# Replacing residues in a minibinder against bacterial MutT

The target is MutT, a bacterial DNA mismatch repair protein known for clearing oxidised nucleotides before they enter DNA. The structures and the outcomes below are all computed by a prediction model, and no experiment has tested them.

Target sequence: MVKKWPRVGVGVIVEREGKVLLGQRKGSHGEGTWALPGGHLEFGETVEECAKRELFEETGLIALSFSSGKWTSDIIGPEKHYITIFVTILDFEGVAQLREPHKCEGWDWFPWGALPAPLFPPFQSFILLMGREN

The site has three parts. One is a strand, S73 to K80, with greasy I75 and I76 between the charged residues D74, E79 and K80. The second is a loop around H29, G30 and E31. The third runs from A117 and P118 through P121 into a helix carrying Q124, S125, I127, L128 and R132.

The binder is a 66-residue helical minibinder, the first parent.

Starting binder sequence: SKEAYEQLIKSLKMVPDEMFVAMMFWLYVNKGMTLEELIELARKLGREHLIEKIKKDIEKYEKSQQ

Computed backbone of the complex, before any changes:
Amino acid sequence: MVKKWPRVGVGVIVEREGKVLLGQRKGSHGEGTWALPGGHLEFGETVEECAKRELFEETGLIALSFSSGKWTSDIIGPEKHYITIFVTILDFEGVAQLREPHKCEGWDWFPWGALPAPLFPPFQSFILLMGREN
Amino acid sequence: SKEAYEQLIKSLKMVPDEMFVAMMFWLYVNKGMTLEELIELARKLGREHLIEKIKKDIEKYEKSQQ
């Protein structure tokens, strides 16, 4: 019988002038919701390596330095459990490009005080975590 | 914070049914909302048709915890 394990993902927080980079998801999982760049942590990959890889693959941005991130553990169904590790990019190069148009409608910058809706659940969970700490 | 919860409600109004159910389940397990509170919220947000699925998922979860 298949043992159930939480899935582990990385959400990449890219900030500029008080705004965060979000994309509107396209496809089956979370379609229509706004999410950070990110993806599944691959076996043998560090969290920072995953953040750098996913950010580049999806946007073309090159992460140069990282900050330790918070994480969430989200149980969203009787057989659905996600651990998401959030990595903040302190310094980066480039201009965000839509590199995976079959997975995302586009990238845009949103003020933290005026986020779009609906948010992808792991990011929604992150926002609630931040609100508790303030 | 008040802002974070307002964002949650805004999202709940807009998500597809599958996502709504997932978010209700999340509120139950992760935030300790009672079933009665979730039913009330579902009604308030026009999602009464999902109440039975919400109950069924929670029942399945509770049985798996025994």
């Amino acid at each position: 019988m298949v043992k159930k394990w939480p899935r582990v993902g990385v959400g990449v927080i890219v900030e500029r002038e008080g705004k965060v980079l979000l994309g509107q998801r396209k496809g089956s999982h979370g379609e229509g919701t706004w999410a950070l760049p990110g993806g599944h942590l691959e076996f043998g990959e560090t969290v920072e390596e995953c953040a750098k890889r996913e950010l580049f693959e999806e946007t073309g941005l090159i992460a140069l330095s990282f900050s330790s991130g918070k994480w969430t553990s989200d149980i969203i169904g009787p057989e659905k459990h996600y651990i998401t590790i959030f990595v903040t990019i302190l310094d980066f190069e480039g201009v965000a490009q839509l590199r995976e148009p079959h997975k995302c409608e586009g990238w845009d910058w949103f003020p933290w005080g005026a986020l779009p809706a609906p948010l992808f659940p792991p990011f929604q969970s992150f926002i609630l975590l931040m609100g508790r700490e303030n | 914070s008040k802002e974070a919860y307002e964002q949650l409600i805004k999202s709940l109004k807009m998500v597809p049914d599958e996502m709504f159910v997932a978010m209700m389940f999340w509120l139950y397990v992760n935030k300790g909302m009672t079933l009665e509170e979730l039913i009330e919220l579902a009604r308030k947000l026009g999602r009464e048709h999902l109440i039975e699925k919400i109950k069924k998922d929670i029942e399945k979860y509770e049985k798996s915890q025994q």

In its predicted complex, helix 1 of the binder (A4, Y5, Q7, L8, S11, M14) lies along the target's A117 to L128 region. Helix 2 faces the strand: F25 covers I75, I76, G77 and P78, W26 hydrogen-bonds to D74, the N30 side chain bonds to the backbone of S73 and I75, and E18 forms a salt bridge with K80. From helix 4, K60 pairs with E79 and D57 touches P78. Each step below replaces residues in the current parent, and a variant becomes the new parent only if it is predicted to bind better.

1. If you can, please tell me: with the F25L, V29F, K31E variant, does the binder become less sticky toward the target?
Prediction: yes, less sticky, so the parent stays. In the parent, F25 covers I75, I76, G77 and P78; L25 keeps only I76 and G77. F29 still meets I75, as V29 did. K31 sat near the target's R132, like charge facing like, and E31 turns that into a salt bridge. The gain does not rescue the trio, perhaps because leucine is smaller than phenylalanine and covers less of the strand. The three replacements are not separated here.

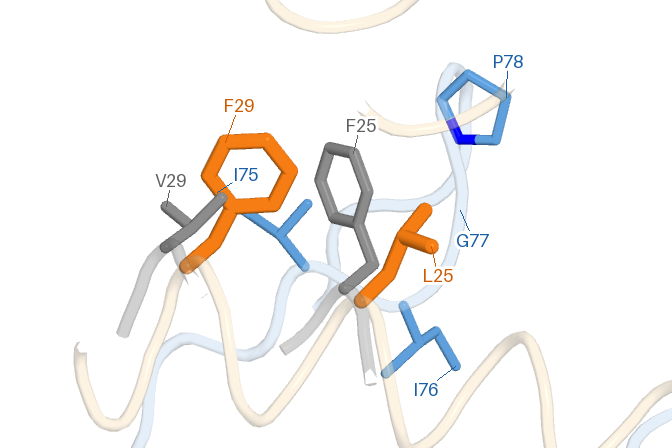
Close-up of F25L and V29F near target residues I75, I76, G77 and P78, with the old side chains gray, the new ones orange and the target blue. Dashes in these pictures mark polar contacts in a single prediction; a bond that most other predictions lack is treated as absent in the text.

2. Is the Q7Y variant an improvement over the parent for binding the target?
Prediction: no, it's a step backward, and the parent stays. On helix 1, the Q7 side chain hydrogen-bonds to the backbone of P116 and rests against L119. Y7 bonds instead to the backbone of L115 and leaves L119, while neighbouring Y5 loses L128. Tyrosine is much bulkier than glutamine, which may be why the contacts shift. This is a single replacement, so the loss belongs to it.

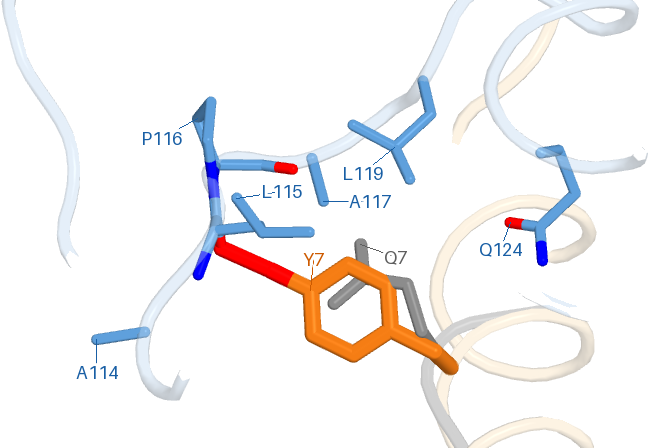
Close-up of Q7Y near target residues A114, L115, P116, A117, L119 and Q124.

3. Would S1F, M14F and D57W together disrupt binding to the target?
Prediction: yes, binding is badly disrupted, and the parent stays. The backbone of S1 had bonded to the backbone of G131; F1 instead lies against L128 and R132. M14 had touched A117 and P118, but F14 holds no steady contact. W57 keeps P78 and adds G77. Elsewhere, Q7 loses both P116 and L119. A likely contributor is the rigid ring at position 14 failing to replace methionine's flexible chain, though the trio cannot be untangled.

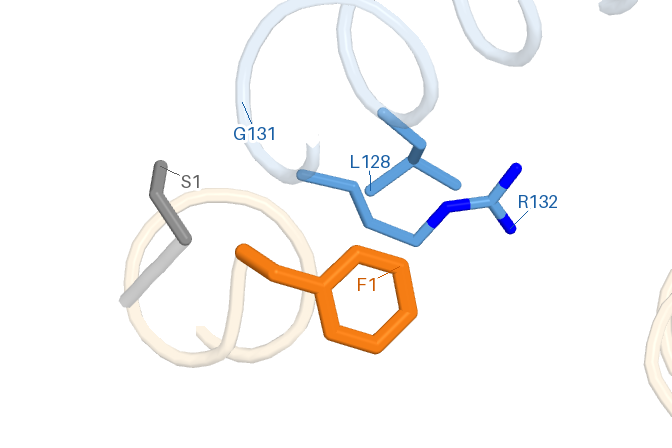
Close-up of S1F near target residues L128, G131 and R132.

4. If you can, please tell me: with the A4L, S11A, M14F, K31A variant, does the binder become less sticky toward the target?
Prediction: yes, far less sticky, so the parent stays. The model finds no reliable placement for this variant, so there are no new contacts to read. In the parent, A4 touches L128, M14 touches A117 and P118, and the S11 side chain hydrogen-bonds to Q124 and to the backbone of L119. Alanine at 11 cannot make those side-chain bonds, which may be part of the cost. K31A removes a like charge near R132, but any benefit is hidden by the group.

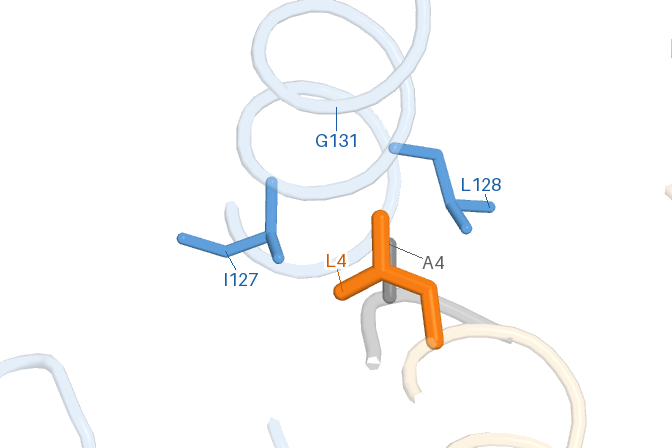
Close-up of A4L near target residues I127, L128 and G131.

5. Is the S1T, A4L, F25Y, D57V variant an improvement over the parent for binding the target?
Prediction: no, it's a large step backward, and the parent stays. Y25 keeps all four strand contacts of F25, and L4 holds L128 while adding G131. The visible losses are at the edges: T1 loses the backbone bond to G131, V57 leaves P78, and K60 leaves P78 too. Those lost edge contacts may explain some of the drop, but four replacements came together and none can be singled out.

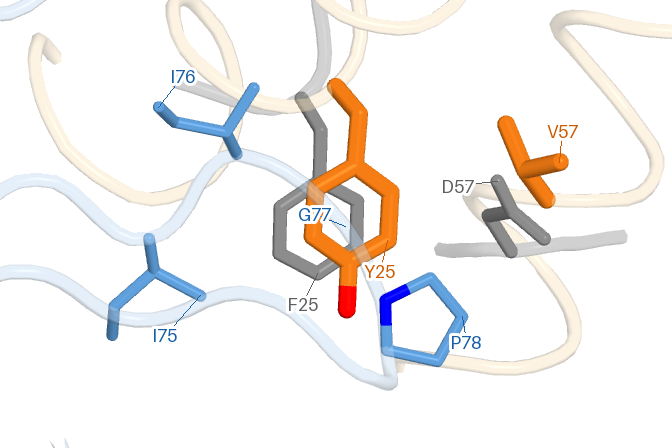
Close-up of F25Y and D57V near target residues I75, I76, G77 and P78.

6. Would Q7S, L8M and F25D together disrupt binding to the target?
Prediction: yes, binding is severely disrupted, and the parent stays. No dependable pose emerges, so the reasoning must rest on what the parent had: Q7 at P116 and L119, L8 against Q124, and F25 across I75, I76, G77 and P78. F25D is the most drastic change, putting a negative charge where an aromatic ring met greasy isoleucines. That is a plausible cause, not an isolated one.

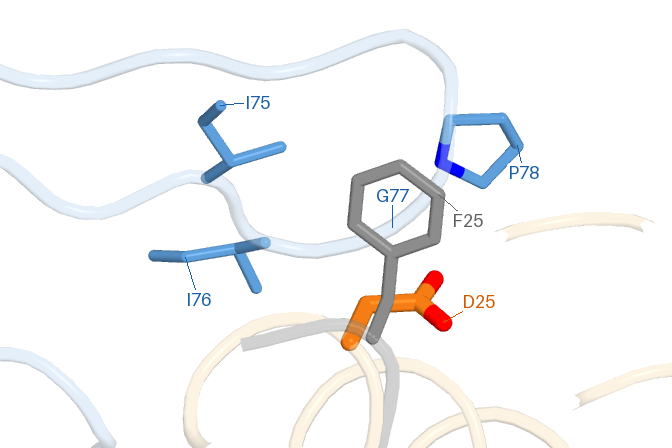
Close-up of F25D near target residues I75, I76, G77 and P78.

7. If you can, please tell me: with the S1T, Q7G, A22S, Y61K variant, does the binder become less sticky toward the target?
Prediction: yes, much less sticky, so the parent stays. Again the model cannot place the binder with confidence. The parent used S1 at G131, Q7 at P116 and L119, and A22 against I76, while Y61 only grazed I75 and P78. Glycine has no side chain to replace what Q7 offered, a likely part of the loss. How much each of the four contributes remains unknown.

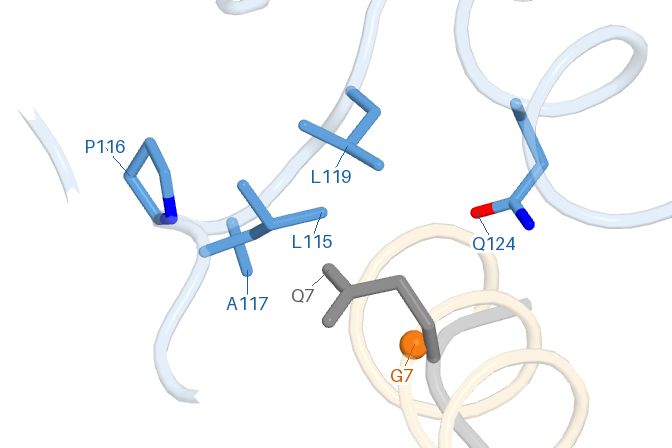
Close-up of Q7G near target residues L115, P116, A117, L119 and Q124.

8. Is the N30Q variant an improvement over the parent for binding the target?
Prediction: yes, an improvement, and this variant becomes the new parent. On helix 2, the N30 side chain hydrogen-bonds to the backbone of S73 and I75. Q30 keeps both bonds and also lies against D74, at the price of Y5's contact with L128. Glutamine carries the same amide group on a chain one carbon longer, which probably lets it add D74 without giving up the strand. With one replacement, the credit is clear.

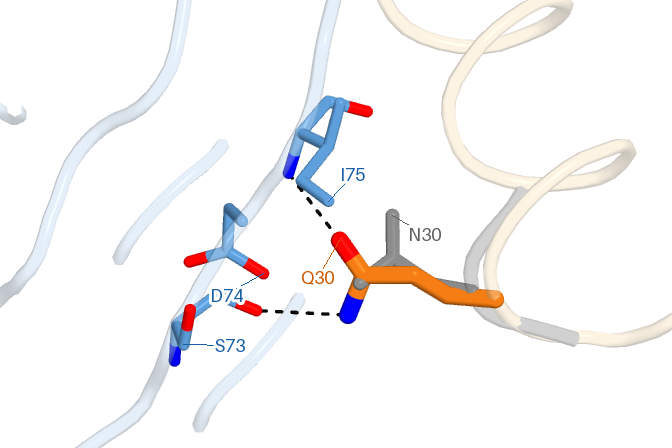
Close-up of N30Q near target residues S73, D74 and I75.

9. Would M14K, A22E and E48D together disrupt binding to the target?
Prediction: no, they enhance binding, and the trio is carried into the new parent. K14 keeps M14's contacts with A117 and P118. A22 touched only I76; E22 keeps that, forms a salt bridge with K80 and hydrogen-bonds to H29. Position 48 has no steady target contact before or after. The new negative charge opposite K80 is the likeliest source of the gain, although the step does not isolate it.

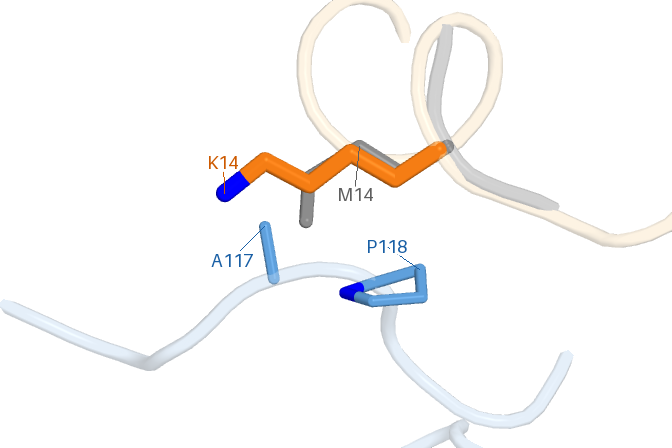
Close-up of M14K near target residues A117 and P118.

10. If you can, please tell me: with the E22D variant, does the binder become less sticky toward the target?
Prediction: yes, less sticky, so the parent stays. D22 keeps the salt bridge with K80 and the contact with I76, and adds G77, but it loses the hydrogen bond to H29. Nearby, M19 leaves F120 and M23 leaves P121. Aspartate has the same charge on a side chain one carbon shorter, so reach probably matters here as well as charge.

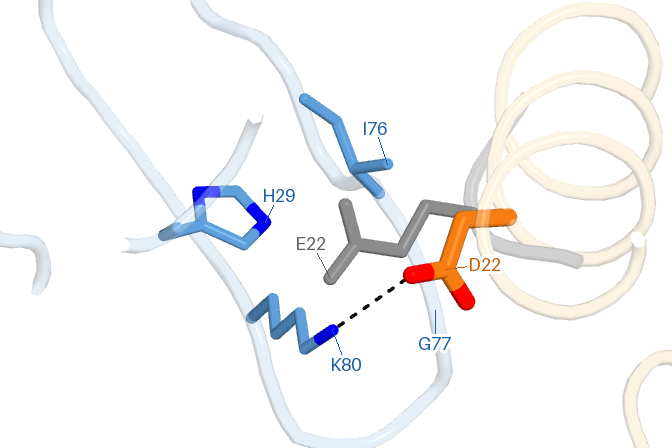
Close-up of E22D near target residues H29, I76, G77 and K80.

11. Is the S11A, F25L, Q30D variant an improvement over the parent for binding the target?
Prediction: no, it's a large step backward, and the parent stays. The variant has no trustworthy pose. In the parent, S11 bonds to Q124 and the backbone of L119, F25 spans the strand, and Q30 bonds to the backbone of S73 and I75 beside D74. Q30D would bring a negative charge close to the target's own negative D74, a likely source of repulsion. The other two replacements may matter as well.

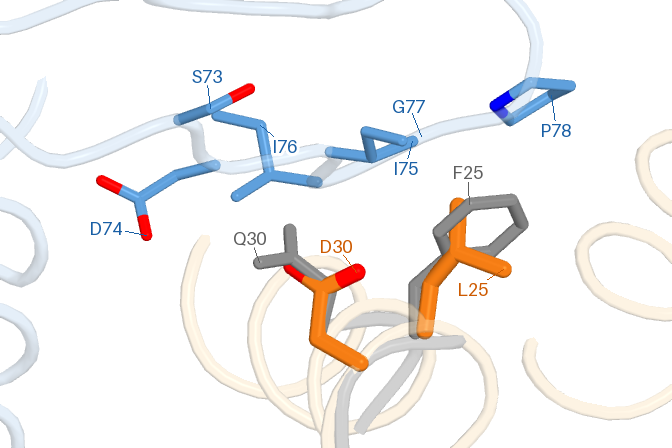
Close-up of F25L and Q30D, laid onto the earlier design's pose, near target residues S73, D74, I75, I76, G77 and P78.

12. Would S11I, E18D, E22N and Q30D together disrupt binding to the target?
Prediction: yes, binding is heavily disrupted, and the parent stays. With no settled pose, only the parent's contacts can be discussed. Both E18 and E22 form salt bridges with K80, while S11 and Q30 supply hydrogen bonds. Asparagine at 22 is neutral, so it cannot keep its salt bridge, which may weaken the hold on K80. Four replacements at contacting positions leave the blame shared.

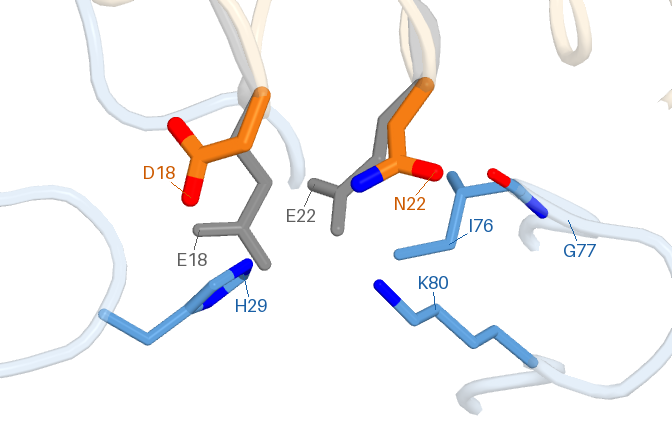
Close-up of E22N and E18D, laid onto the earlier design's pose, near target residues H29, I76, G77 and K80.

13. If you can, please tell me: with the Q7F, K14G, E22N, Q30K variant, does the binder become less sticky toward the target?
Prediction: yes, far less sticky, so the parent stays. F7 meets A117 but loses P116 and L119, G14 touches nothing steadily, and N22 keeps only I76. K30 forms a salt bridge with D74 yet gives up the bond to the backbone of I75. A4 and L8 also lose their contacts on the target helix. W26 gains P121, Q124 and S125, which does not make up the difference. The loosening of helix 1 is a likely cause, with no single culprit shown.

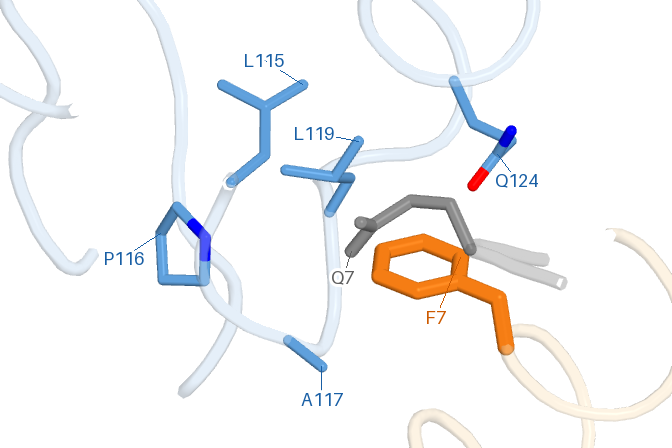
Close-up of Q7F near target residues L115, P116, A117, L119 and Q124.

14. Is the K14Q, E18I, M23H variant an improvement over the parent for binding the target?
Prediction: no, it's a step backward, and the parent stays. Q14 still touches A117 and P118, and H23 still touches P121, as the residues before them did. The clear change is at 18, where E18's salt bridge with K80 gives way to an isoleucine that only grazes the lysine. An uncharged side chain cannot pair with K80, so E18I is the likeliest cause, though it was not tried alone.

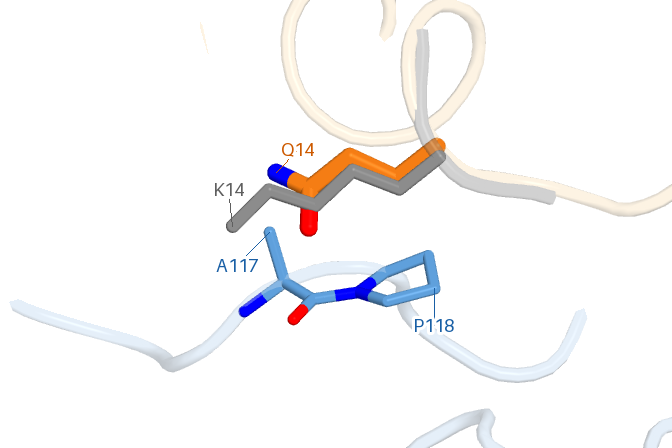
Close-up of K14Q near target residues A117 and P118.

15. Would A4L, L8F, S11N and P16N together disrupt binding to the target?
Prediction: no, they enhance binding, and all four pass into the new parent. F8 keeps L8's contact with Q124 and adds L128. L4 holds I127 but no longer L128. N11 gives up S11's hydrogen bonds and P118 for a contact with A117, and N16 merely grazes E31, as P16 did. Q7 loses P116 and L119. The larger, aromatic F8 reaching greasy L128 may be what helps most, but the credit belongs to the group.

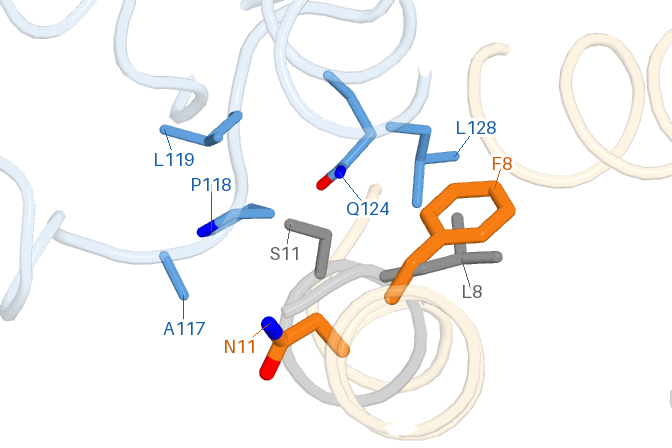
Close-up of S11N and L8F near target residues A117, P118, L119, Q124 and L128.

16. If you can, please tell me: with the M19F, F25L, Q30N, D57E variant, does the binder become less sticky toward the target?
Prediction: yes, much less sticky, so the parent stays. The model gives no firm pose. The parent had M19 against H29, G30 and P121, F25 across the strand, Q30 on S73, D74 and I75, and D57 at P78. Q30N restores the starting residue, which was itself placed confidently there, so it is unlikely to explain the whole collapse. Which of the others matters most cannot be told.

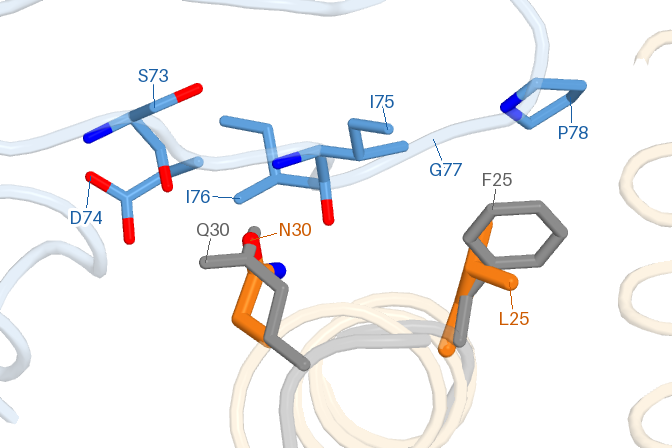
Close-up of F25L and Q30N near target residues S73, D74, I75, I76, G77 and P78.

17. Is the F8Y variant an improvement over the parent for binding the target?
Prediction: no, it's a step backward, and the parent stays. Y8 touches the same residues as F8, Q124 and L128. The losses appear elsewhere: E18's salt bridge with K80 and Q30's contact with D74, against a gain of P78 by Y61. Tyrosine's added hydroxyl makes the ring more polar, which may suit L128 less well, but the contacts do not show how that reaches the distant positions.

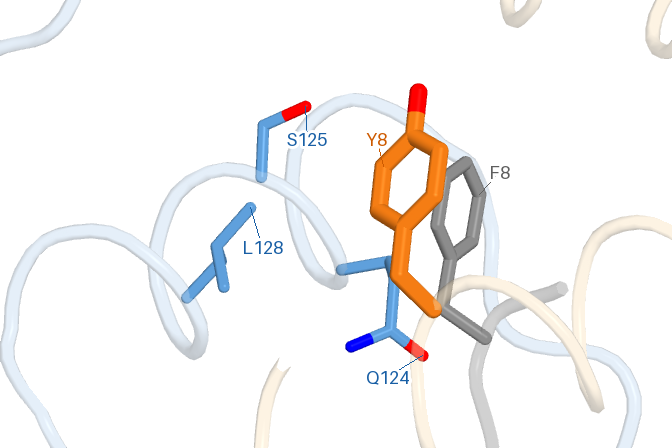
Close-up of F8Y near target residues Q124, S125 and L128.

18. Would L4E, Q7F, M19N and Q30K together disrupt binding to the target?
Prediction: yes, binding is severely disrupted, and the parent stays. E4 only brushes I127, L128 and G131, where L4 held I127. N19 keeps P121 but loses H29 and G30. K30 keeps the backbone bond to S73 and loses I75 and D74. F7 gains L119 and Q124, and N11 gains a hydrogen bond to Q124, without rescuing the variant. A charged glutamate is a poor match for greasy I127, one likely cost among several.

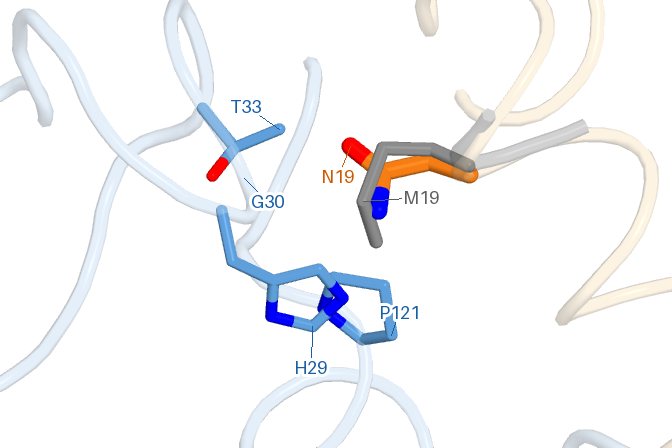
Close-up of M19N near target residues H29, G30, T33 and P121.

19. If you can, please tell me: with the F8L, N11I, E22N, Q30S variant, does the binder become less sticky toward the target?
Prediction: yes, far less sticky, so the parent stays. The binder is now modelled in a different pose. L8 has no steady contact, I11 meets L128 and E133, and N22 sits by A117 and L119, bonding to the backbone of P116 and L119 instead of pairing with K80. S30 keeps only the bond to the backbone of I75. Neutral N22 cannot form the salt bridge with K80, which may help the old pose let go, but the four are not separated.

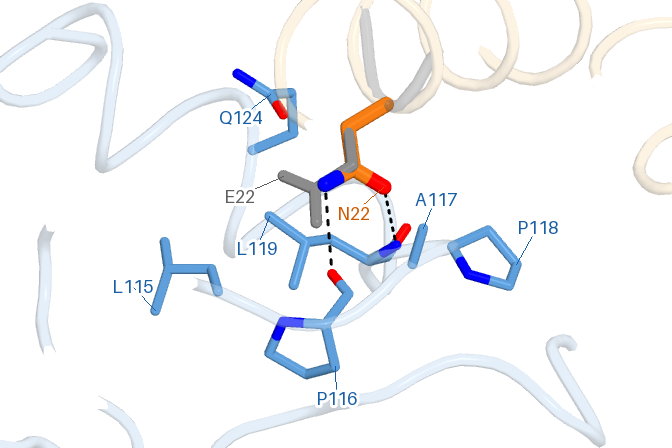
Close-up of E22N, with the old binder laid onto the new pose, near target residues L115, P116, A117, P118, L119 and Q124.

The overall best is the parent set at step 15. It carries A4L, L8F, S11N, M14K, P16N, A22E, N30Q and E48D, and is predicted to bind far better than the starting binder.

Final binder sequence: SKELYEQFIKNLKKVNDEMFVEMMFWLYVQKGMTLEELIELARKLGRDHLIEKIKKDIEKYEKSQQ

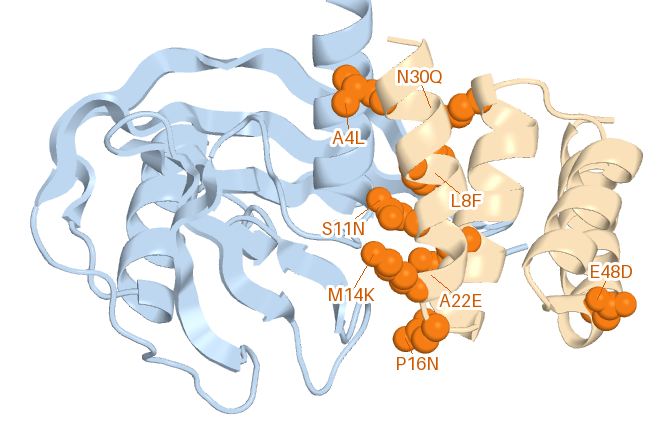
The whole final complex, with the target pale blue, the binder pale orange and the side chains that differ from the start shown as orange spheres.

What does this target want from a binder? The predictions favor the following.

Against the strand, they favor a large aromatic at 25. Leucine and aspartate there appear only in losing groups, and so does tyrosine, even though it keeps the contacts. Position 30 favors glutamine: it beats asparagine directly, while aspartate, lysine and serine all sit in groups that fared far worse. W26, never replaced, holds D74 throughout the confident designs.

Around K80, they favor long negative side chains. Glutamate at 22 beats aspartate directly, and asparagine there is found only in losing groups. Glutamate at 18 looks worth keeping, though its replacements were never tried alone. K60, also never replaced, supplies the opposite charge for E79.

Along the target helix, phenylalanine at 8 beats tyrosine directly, and its arrival came within a winning group. Leucine at 4 is less certain, since it appears in both losing and winning groups; glutamate there was part of a large loss. Near H29, G30 and P121, methionine at 19 is the safer choice, as phenylalanine and asparagine came only with large losses. At 14, lysine belongs to a winning group, while phenylalanine and glycine belong to badly losing ones.

What should be avoided? The predictions speak against bulk at 7, where tyrosine alone did harm, against negative charge beside D74, and against shortening or neutralising the side chain that faces K80 and H29. K31 near R132 remains an open question, because its replacements came only in mixed groups.